Mutating a minibinder against a VOC family protein from Actinomycetes

Target sequence: MSEWARRRSTSSWTNGRKPSWRAGSRTTAGRLSSQSERGTEVPQHMSQVHHVGITVSDVDASLHFYADLLAGERIGPLDRSGPRIDQVTGYPGVVVRQAFVRPPDGTAVIELLQYVGGSPVVLDPDNGHVGAAHVAITVHDLDAVLVRLQAQGVEAVSDPIVCSAPMEGFRAVYVLDPDRIRVELLQPPGRS

Starting binder sequence: MTEEEREALRERSRARMDYNIALLKYEFSGDEEEDEKYAKQAEEDLKKVKEIEEKHGIPPLPY

Predicted starting complex, target first:
Amino acid sequence: MSEWARRRSTSSWTNGRKPSWRAGSRTTAGRLSSQSERGTEVPQHMSQVHHVGITVSDVDASLHFYADLLAGERIGPLDRSGPRIDQVTGYPGVVVRQAFVRPPDGTAVIELLQYVGGSPVVLDPDNGHVGAAHVAITVHDLDAVLVRLQAQGVEAVSDPIVCSAPMEGFRAVYVLDPDRIRVELLQPPGRS
Amino acid sequence: MTEEEREALRERSRARMDYNIALLKYEFSGDEEEDEKYAKQAEEDLKKVKEIEEKHGIPPLPY
């Protein structure tokens, strides 16, 4: 039995929750430094989505799914452990397999985390449970993508929506990743 | 926007994603060797982002 699995069942994760916002996480507390203010055209309080993180049961399977879907570069997996990851995750002694999918364009990276030796409870993501989240991916040709995904055994939650004017060409559907987590495929209305 | 400008923005986006990945590897570093390795990778990747921005006159993004 791994140490992090025993610890995960206790209340210590609440005690390990961030005593303070940290200098390492934002350029900020002596970070009113003139470099942060200097020359920026973006308001100092603006933030962006840095990445999407997904906890998965098998990082190799999820890499295959997300890299294929995004036509993205696969990076990792890397085995991670040590004092910093213990602090960041709140699980002393944890071992994590960390991987990424870098899309060919856009700004968001997908991070995939597999917690080694845990007893994962797979959430039921298709019933609208509070806390459920999904990634949405823009596709140019949803029908072509679905044919490819169906050949791989990927399940869709429904038939795609079909829209008429003025939203003609708008299509969307959820598909299920290897852990049955919903991923939205969205084809915006066409341009003439 | 020109094709050249469009390509420059894609180049910056890819370089920025490489920087973001280096930060995430650094966050999960398990020893001094990984710590130094990924800190250096992040510095190099950020420098590349800045070089692309300067070369093409693209305004910097927030962290």

All structures and outcomes here are model predictions, untested by experiment.

Problem. Does L24M/P62Y affect predicted binding? In the binder's first helix, Leu24 packs against the target's His50, His51 and Phe100, while Pro62, in its tail, grazes target Gln48.

Solution. It doesn't appear to, so the starting design stays. Met24 keeps those contacts and reaches target Val109 and Glu111, while Tyr62 finds no steady partner. Flexible methionine seems an adequate substitute for leucine.

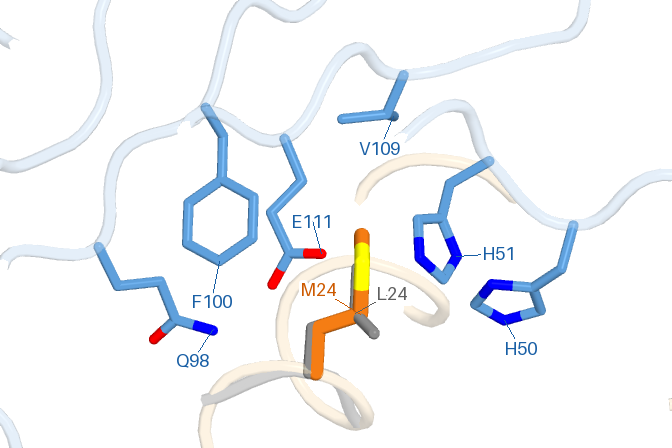
L24M near target His50, His51 and Phe100, with the old side chain gray, the new one orange and target residues blue. In every panel, a dashed line is a polar contact in that particular model; the text goes by what most predictions agree on, which may be fewer bonds.

Problem. Does K25W/P62Y compromise predicted binding relative to the starting design? Binder Lys25, in the first helix, lies against target Leu78 and Phe100, and Pro62 brushes Gln48.

Solution. No, it is an improvement, and both mutations carry forward. Trp25 extends the packing to target Ile75, Gly76 and Gln98, and Tyr62 now rests on Met46. The broad indole probably covers this largely nonpolar strand surface better than lysine, though the tyrosine may also contribute.

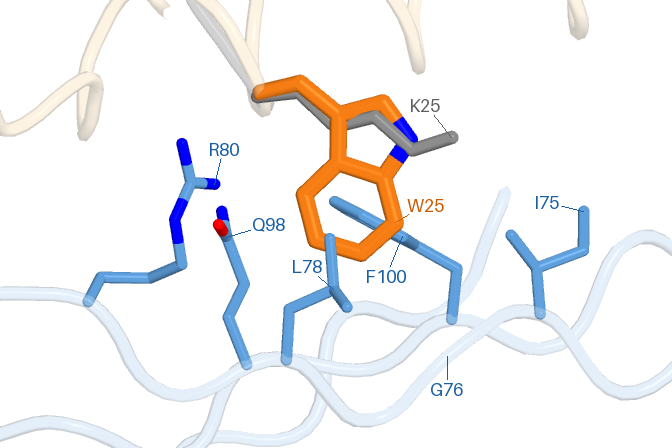
K25W with target Ile75, Leu78, Gln98 and Phe100.

Problem. Does predicted binding go down after R10M/Y62F? Binder Arg10, early in the first helix, packs against target Asp105, and Tyr62 against Met46.

Solution. No, it stays level with the best design so far, and neither mutation is kept. Met10 still meets Asp105, while Phe62 only skims target Gln44, Met46 and Gln48. Neither the charge nor the hydroxyl seems essential.

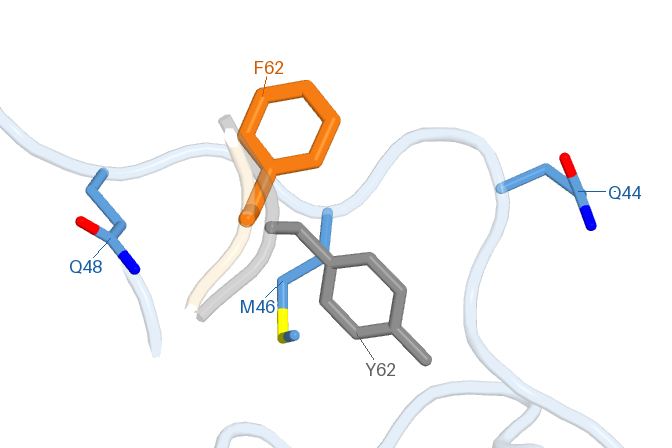
Y62F near target Gln44, Met46 and Gln48, with the old binder laid onto the new pose.

Problem. Is I21V/L24Y predicted to be enhancing, neutral or detrimental for affinity? Midway along the first helix, binder Ile21 contacts target Ile75, Phe100, Arg102 and Val109, and Leu24 contacts His50, His51 and Phe100.

Solution. Strongly detrimental, so it is discarded. The model cannot place this variant reliably, leaving its contacts unknown. Valine may underfill one site, or rigid tyrosine may crowd a space that accepts methionine.

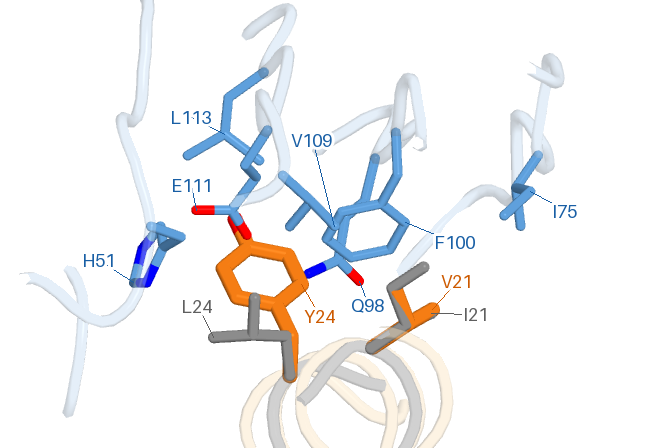
I21V/L24Y laid onto the earlier design's pose, near target His51, Ile75, Phe100 and Val109.

Problem. Does F28Y/G30R change predicted binding? Binder Phe28 ends the first helix among target Arg80, Ile85, Val96, Gln98 and Leu113. Gly30, in the following loop, lightly touches Ser81, Gly82 and Pro83.

Solution. It seems to: binding weakens, and the variant is dropped. Tyr28 gains target Val88 but loses Val96 and Leu113, while Arg30 lies against Arg80 and Ser81. A hydroxyl may suit this greasy pocket poorly, or the neighboring arginines may repel each other.

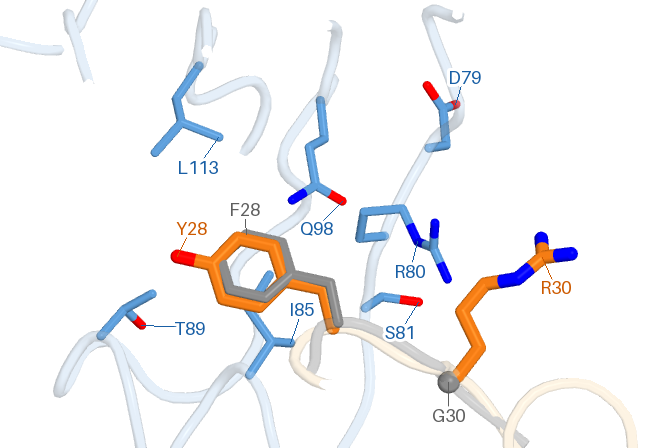
F28Y/G30R with target Arg80, Ser81, Ile85 and Leu113.

Problem. Is modelled binding compromised by E34D/D35E? In the binder's second helix, Glu34 and Asp35 form salt bridges with target Arg80 and Arg84, respectively.

Solution. No, it matches the best design so far, which stays. Both bridges survive, and Glu35 also packs against Arg84. The long, flexible arginines can probably accommodate either length of acid.

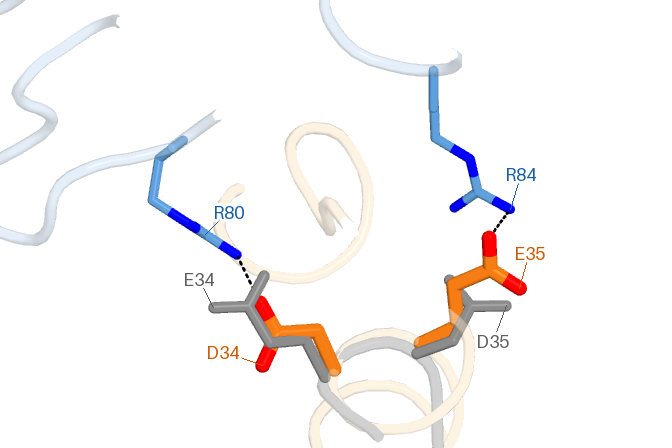
E34D/D35E with target Arg80 and Arg84.

Problem. After R10P/E27L, does predicted binding fall? Near opposite ends of the first helix, binder Arg10 touches target Asp105 and Glu27 touches Val88.

Solution. Yes, it falls, and both mutations are dropped. Leu27 still packs on Val88, but Pro10 hardly reaches Asp105. Since methionine is tolerated at position 10, proline's tendency to disrupt helices is a likelier cause than the lost charge, although Leu27 could share the blame.

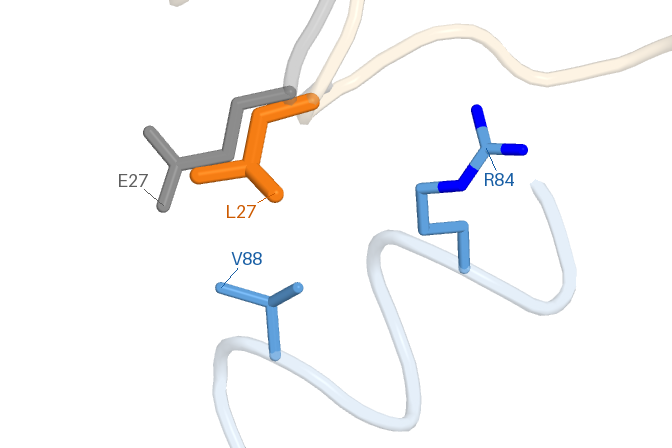
E27L with target Arg84 and Val88.

Problem. Classify the predicted effect of S13N/L23Q on affinity: enhancing, neutral or detrimental? In the first helix, binder Ser13 hydrogen-bonds to the backbone of target Gly106, and Leu23 makes glancing contact with His50.

Solution. Enhancing, and this variant becomes the best design so far. Asn13 hydrogen-bonds to target Asp105 and packs on Gly106. Gln23 hydrogen-bonds to His50, whose backbone also gains a bond from binder Asn20. Amides, which both donate and accept hydrogen bonds, plausibly suit these polar loops, but the credit cannot be divided.

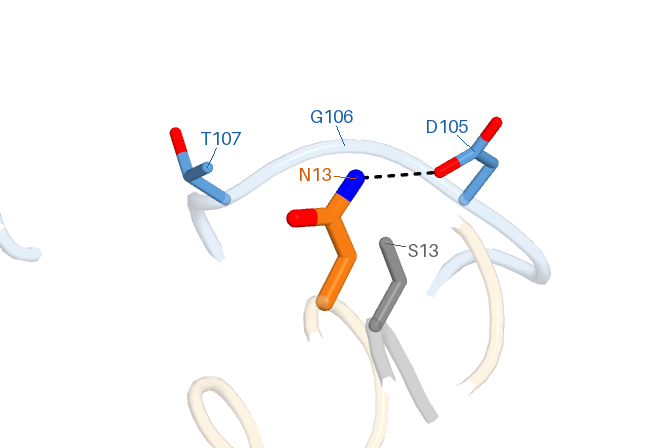
S13N with target Asp105, Gly106 and Thr107.

Problem. Does R10S/L61V alter predicted binding? Binder Arg10 rests on target Asp105, and Leu61, in the tail, skims Val42, Gln48 and Thr107.

Solution. It doesn't appear to, and neither mutation is kept. Ser10 hydrogen-bonds to Asp105, and Val61 just brushes Gln48. Binder Arg14 gains contact with target Pro104, while Asn20 loses its bond to the His50 backbone. These small shifts may offset one another.

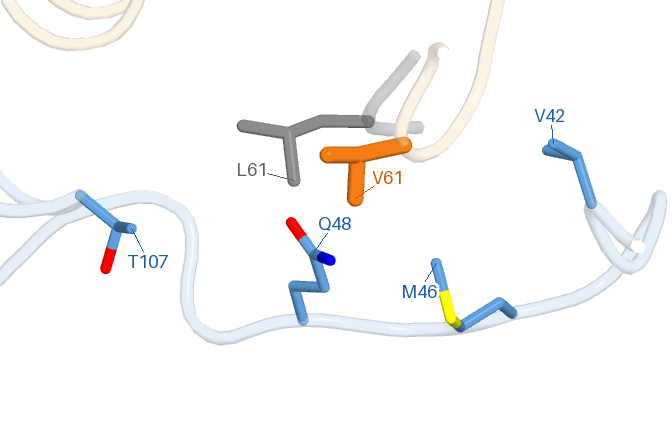
L61V with target Val42, Met46, Gln48 and Thr107.

Problem. Does R16Y/S29G compromise predicted binding? Binder Arg16, in the first helix, only grazes target Gln48, and Ser29, just past that helix, grazes Arg80 and Arg84.

Solution. No, it improves on the best design so far, and both mutations carry forward. Tyr16 hydrogen-bonds to Gln48 and packs against it and target Thr107. Gly29 makes only light contact, while neighboring Phe28 gains target Thr89 and loses a backbone hydrogen bond to Arg80. Tyrosine's ring and hydroxyl may anchor the helix, and glycine may ease the turn.

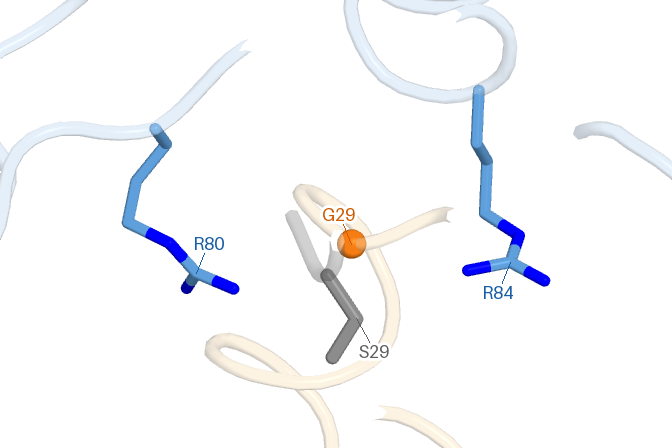
S29G with target Arg80 and Arg84.

Problem. Does predicted binding drop with D18A/Q23H? In the first helix, binder Asp18 forms a salt bridge with target Arg102, and Gln23 hydrogen-bonds to His50.

Solution. Yes, it drops, so the variant is set aside. Ala18 scarcely reaches Arg102, His23 has no stable partner, and binder Met17 slips off target Asp105. The lost polar pairings are the likely cost, in unknown proportions.

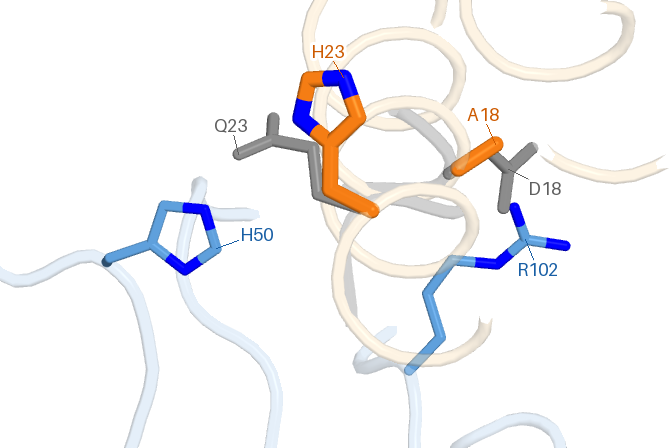
D18A/Q23H with target His50 and Arg102.

Problem. Should N13H/E34Y be classed as enhancing, neutral or detrimental for predicted affinity? Binder Asn13 hydrogen-bonds to target Asp105, and Glu34 pairs with Arg80.

Solution. Severely detrimental, and it is not kept. His13 packs on target Thr107 without the Asp105 bond, and Tyr34 makes no lasting contact. Binder Met17 also loses Asp105 and Leu61 loses Thr107, though Arg10 gains a salt bridge to Asp105. Histidine may fit this loop poorly, and tyrosine lacks the charge that lets either acid at position 34 hold Arg80.

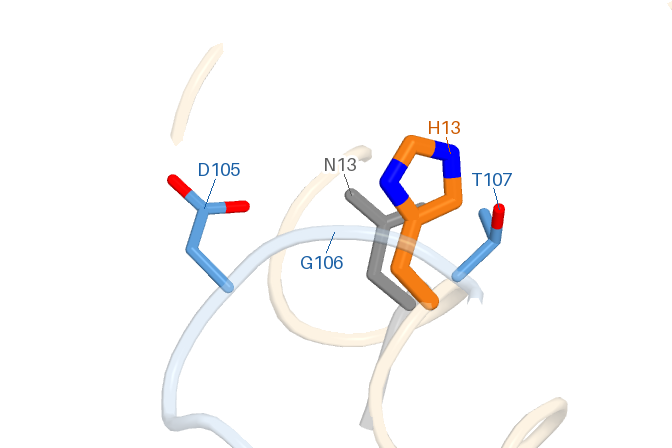
N13H with target Asp105, Gly106 and Thr107.

Problem. Does D18N/P60A affect modelled binding? Binder Asp18 is salt-bridged to target Arg102, while Pro60, in the tail, has no steady contact.

Solution. Apparently not, so the best design so far stands. Asn18 hydrogen-bonds to Arg102 and packs against it, and Ala60 brushes target Thr40 and Val42. Together with the alanine variant, this suggests that position 18 benefits from a polar partner for Arg102, not necessarily a charged one.

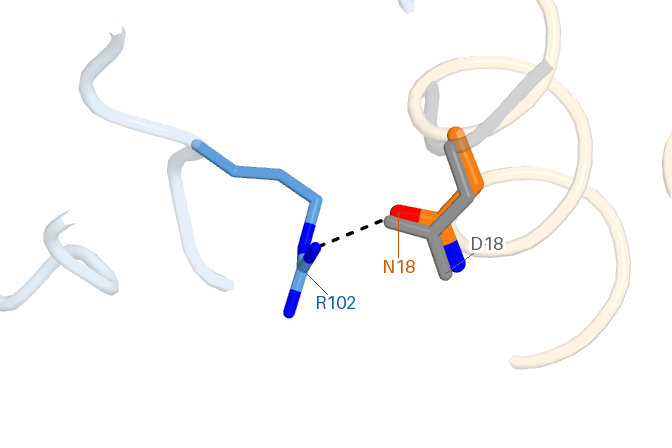
D18N with target Arg102.

Problem. Does M17F/Y26Q compromise predicted binding? In the first helix, binder Met17 nestles against the target stretch from Arg102 to Val109, and Tyr26 packs on Arg84.

Solution. Yes, greatly, and it is discarded. Phe17 gains target Ile75 and Val101 but loses Asp105, Gly106 and Thr107. Gln26 keeps a backbone hydrogen bond to Arg84 without the packing. Binder Asn13 and Gln23 also lose their hydrogen bonds. A rigid ring may shift the helix where methionine molds to the loop, though losing Tyr26 could matter too.

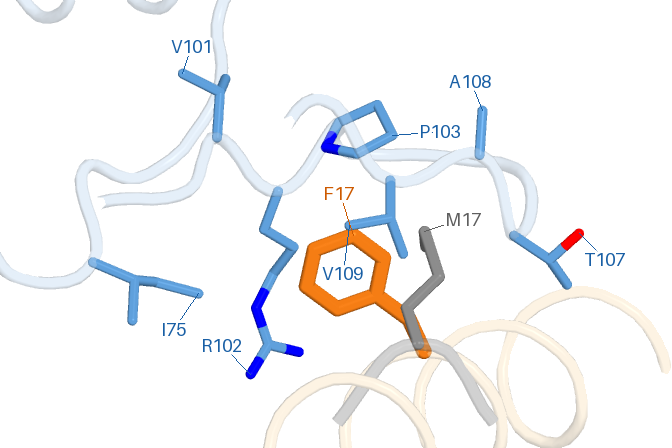
M17F with target Ile75, Arg102, Pro103 and Val109.

Problem. Does predicted binding decline after Y16T/P60L? Binder Tyr16 hydrogen-bonds to target Gln48 and packs on it and Thr107, while Pro60 has no regular partner.

Solution. Yes, it declines, and the variant is dropped. Thr16 keeps only Thr107, and Leu60 remains unengaged. Threonine is probably too short to reach Gln48, although an effect of Leu60 on the tail cannot be excluded.

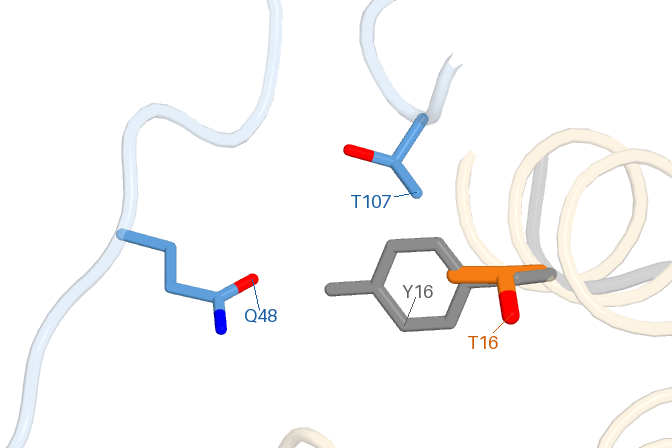
Y16T with target Gln48 and Thr107.

The best design overall carries S13N/R16Y/L23Q/K25W/S29G/P62Y. It is predicted to bind far better than the starting design, with a confidently modelled interface.

Final binder sequence: MTEEEREALRERNRAYMDYNIAQLWYEFGGDEEEDEKYAKQAEEDLKKVKEIEEKHGIPPLYY

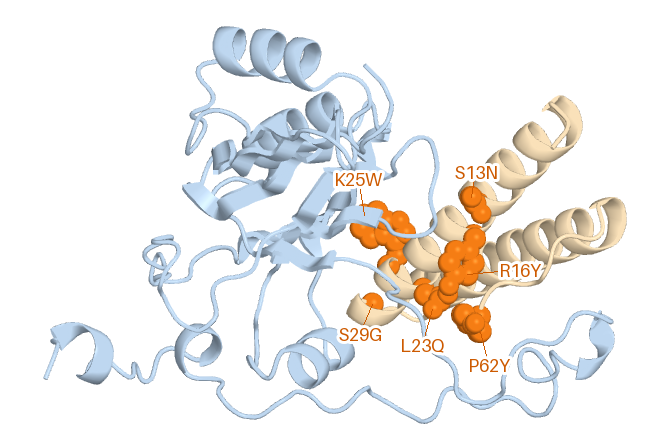
The final complex, with the target pale blue, the binder pale orange and side chains that differ from the start as orange spheres.

The predictions favor a helix with a nonpolar face fitted to the target's strands and adjoining loops. On the binder, that means flexible Met17 beside the target's Pro103 loop, Ile21, leucine or methionine at 24, and broad Trp25 around target Phe100, and Phe28 against Ile85 and Leu113.

Around this core, they favor hydrogen-bonding side chains: binder Asn13 for target Asp105, Tyr16 for Gln48, Asn20 and Gln23 for His50, and aspartate or asparagine at 18 for Arg102. Either acid at binder positions 34 and 35 suits target Arg80 and Arg84, with Tyr26 also lying against Arg84. Position 10 and the tail appear more forgiving.

The predictions disfavor new rings at binder positions 13, 17 and 24, tyrosine or arginine at 28 and 30 respectively, proline within the helix, and removing the partners of target Gln48, His50, Arg80 and Arg102. Because every variant pairs two mutations, these single-position preferences remain inferences.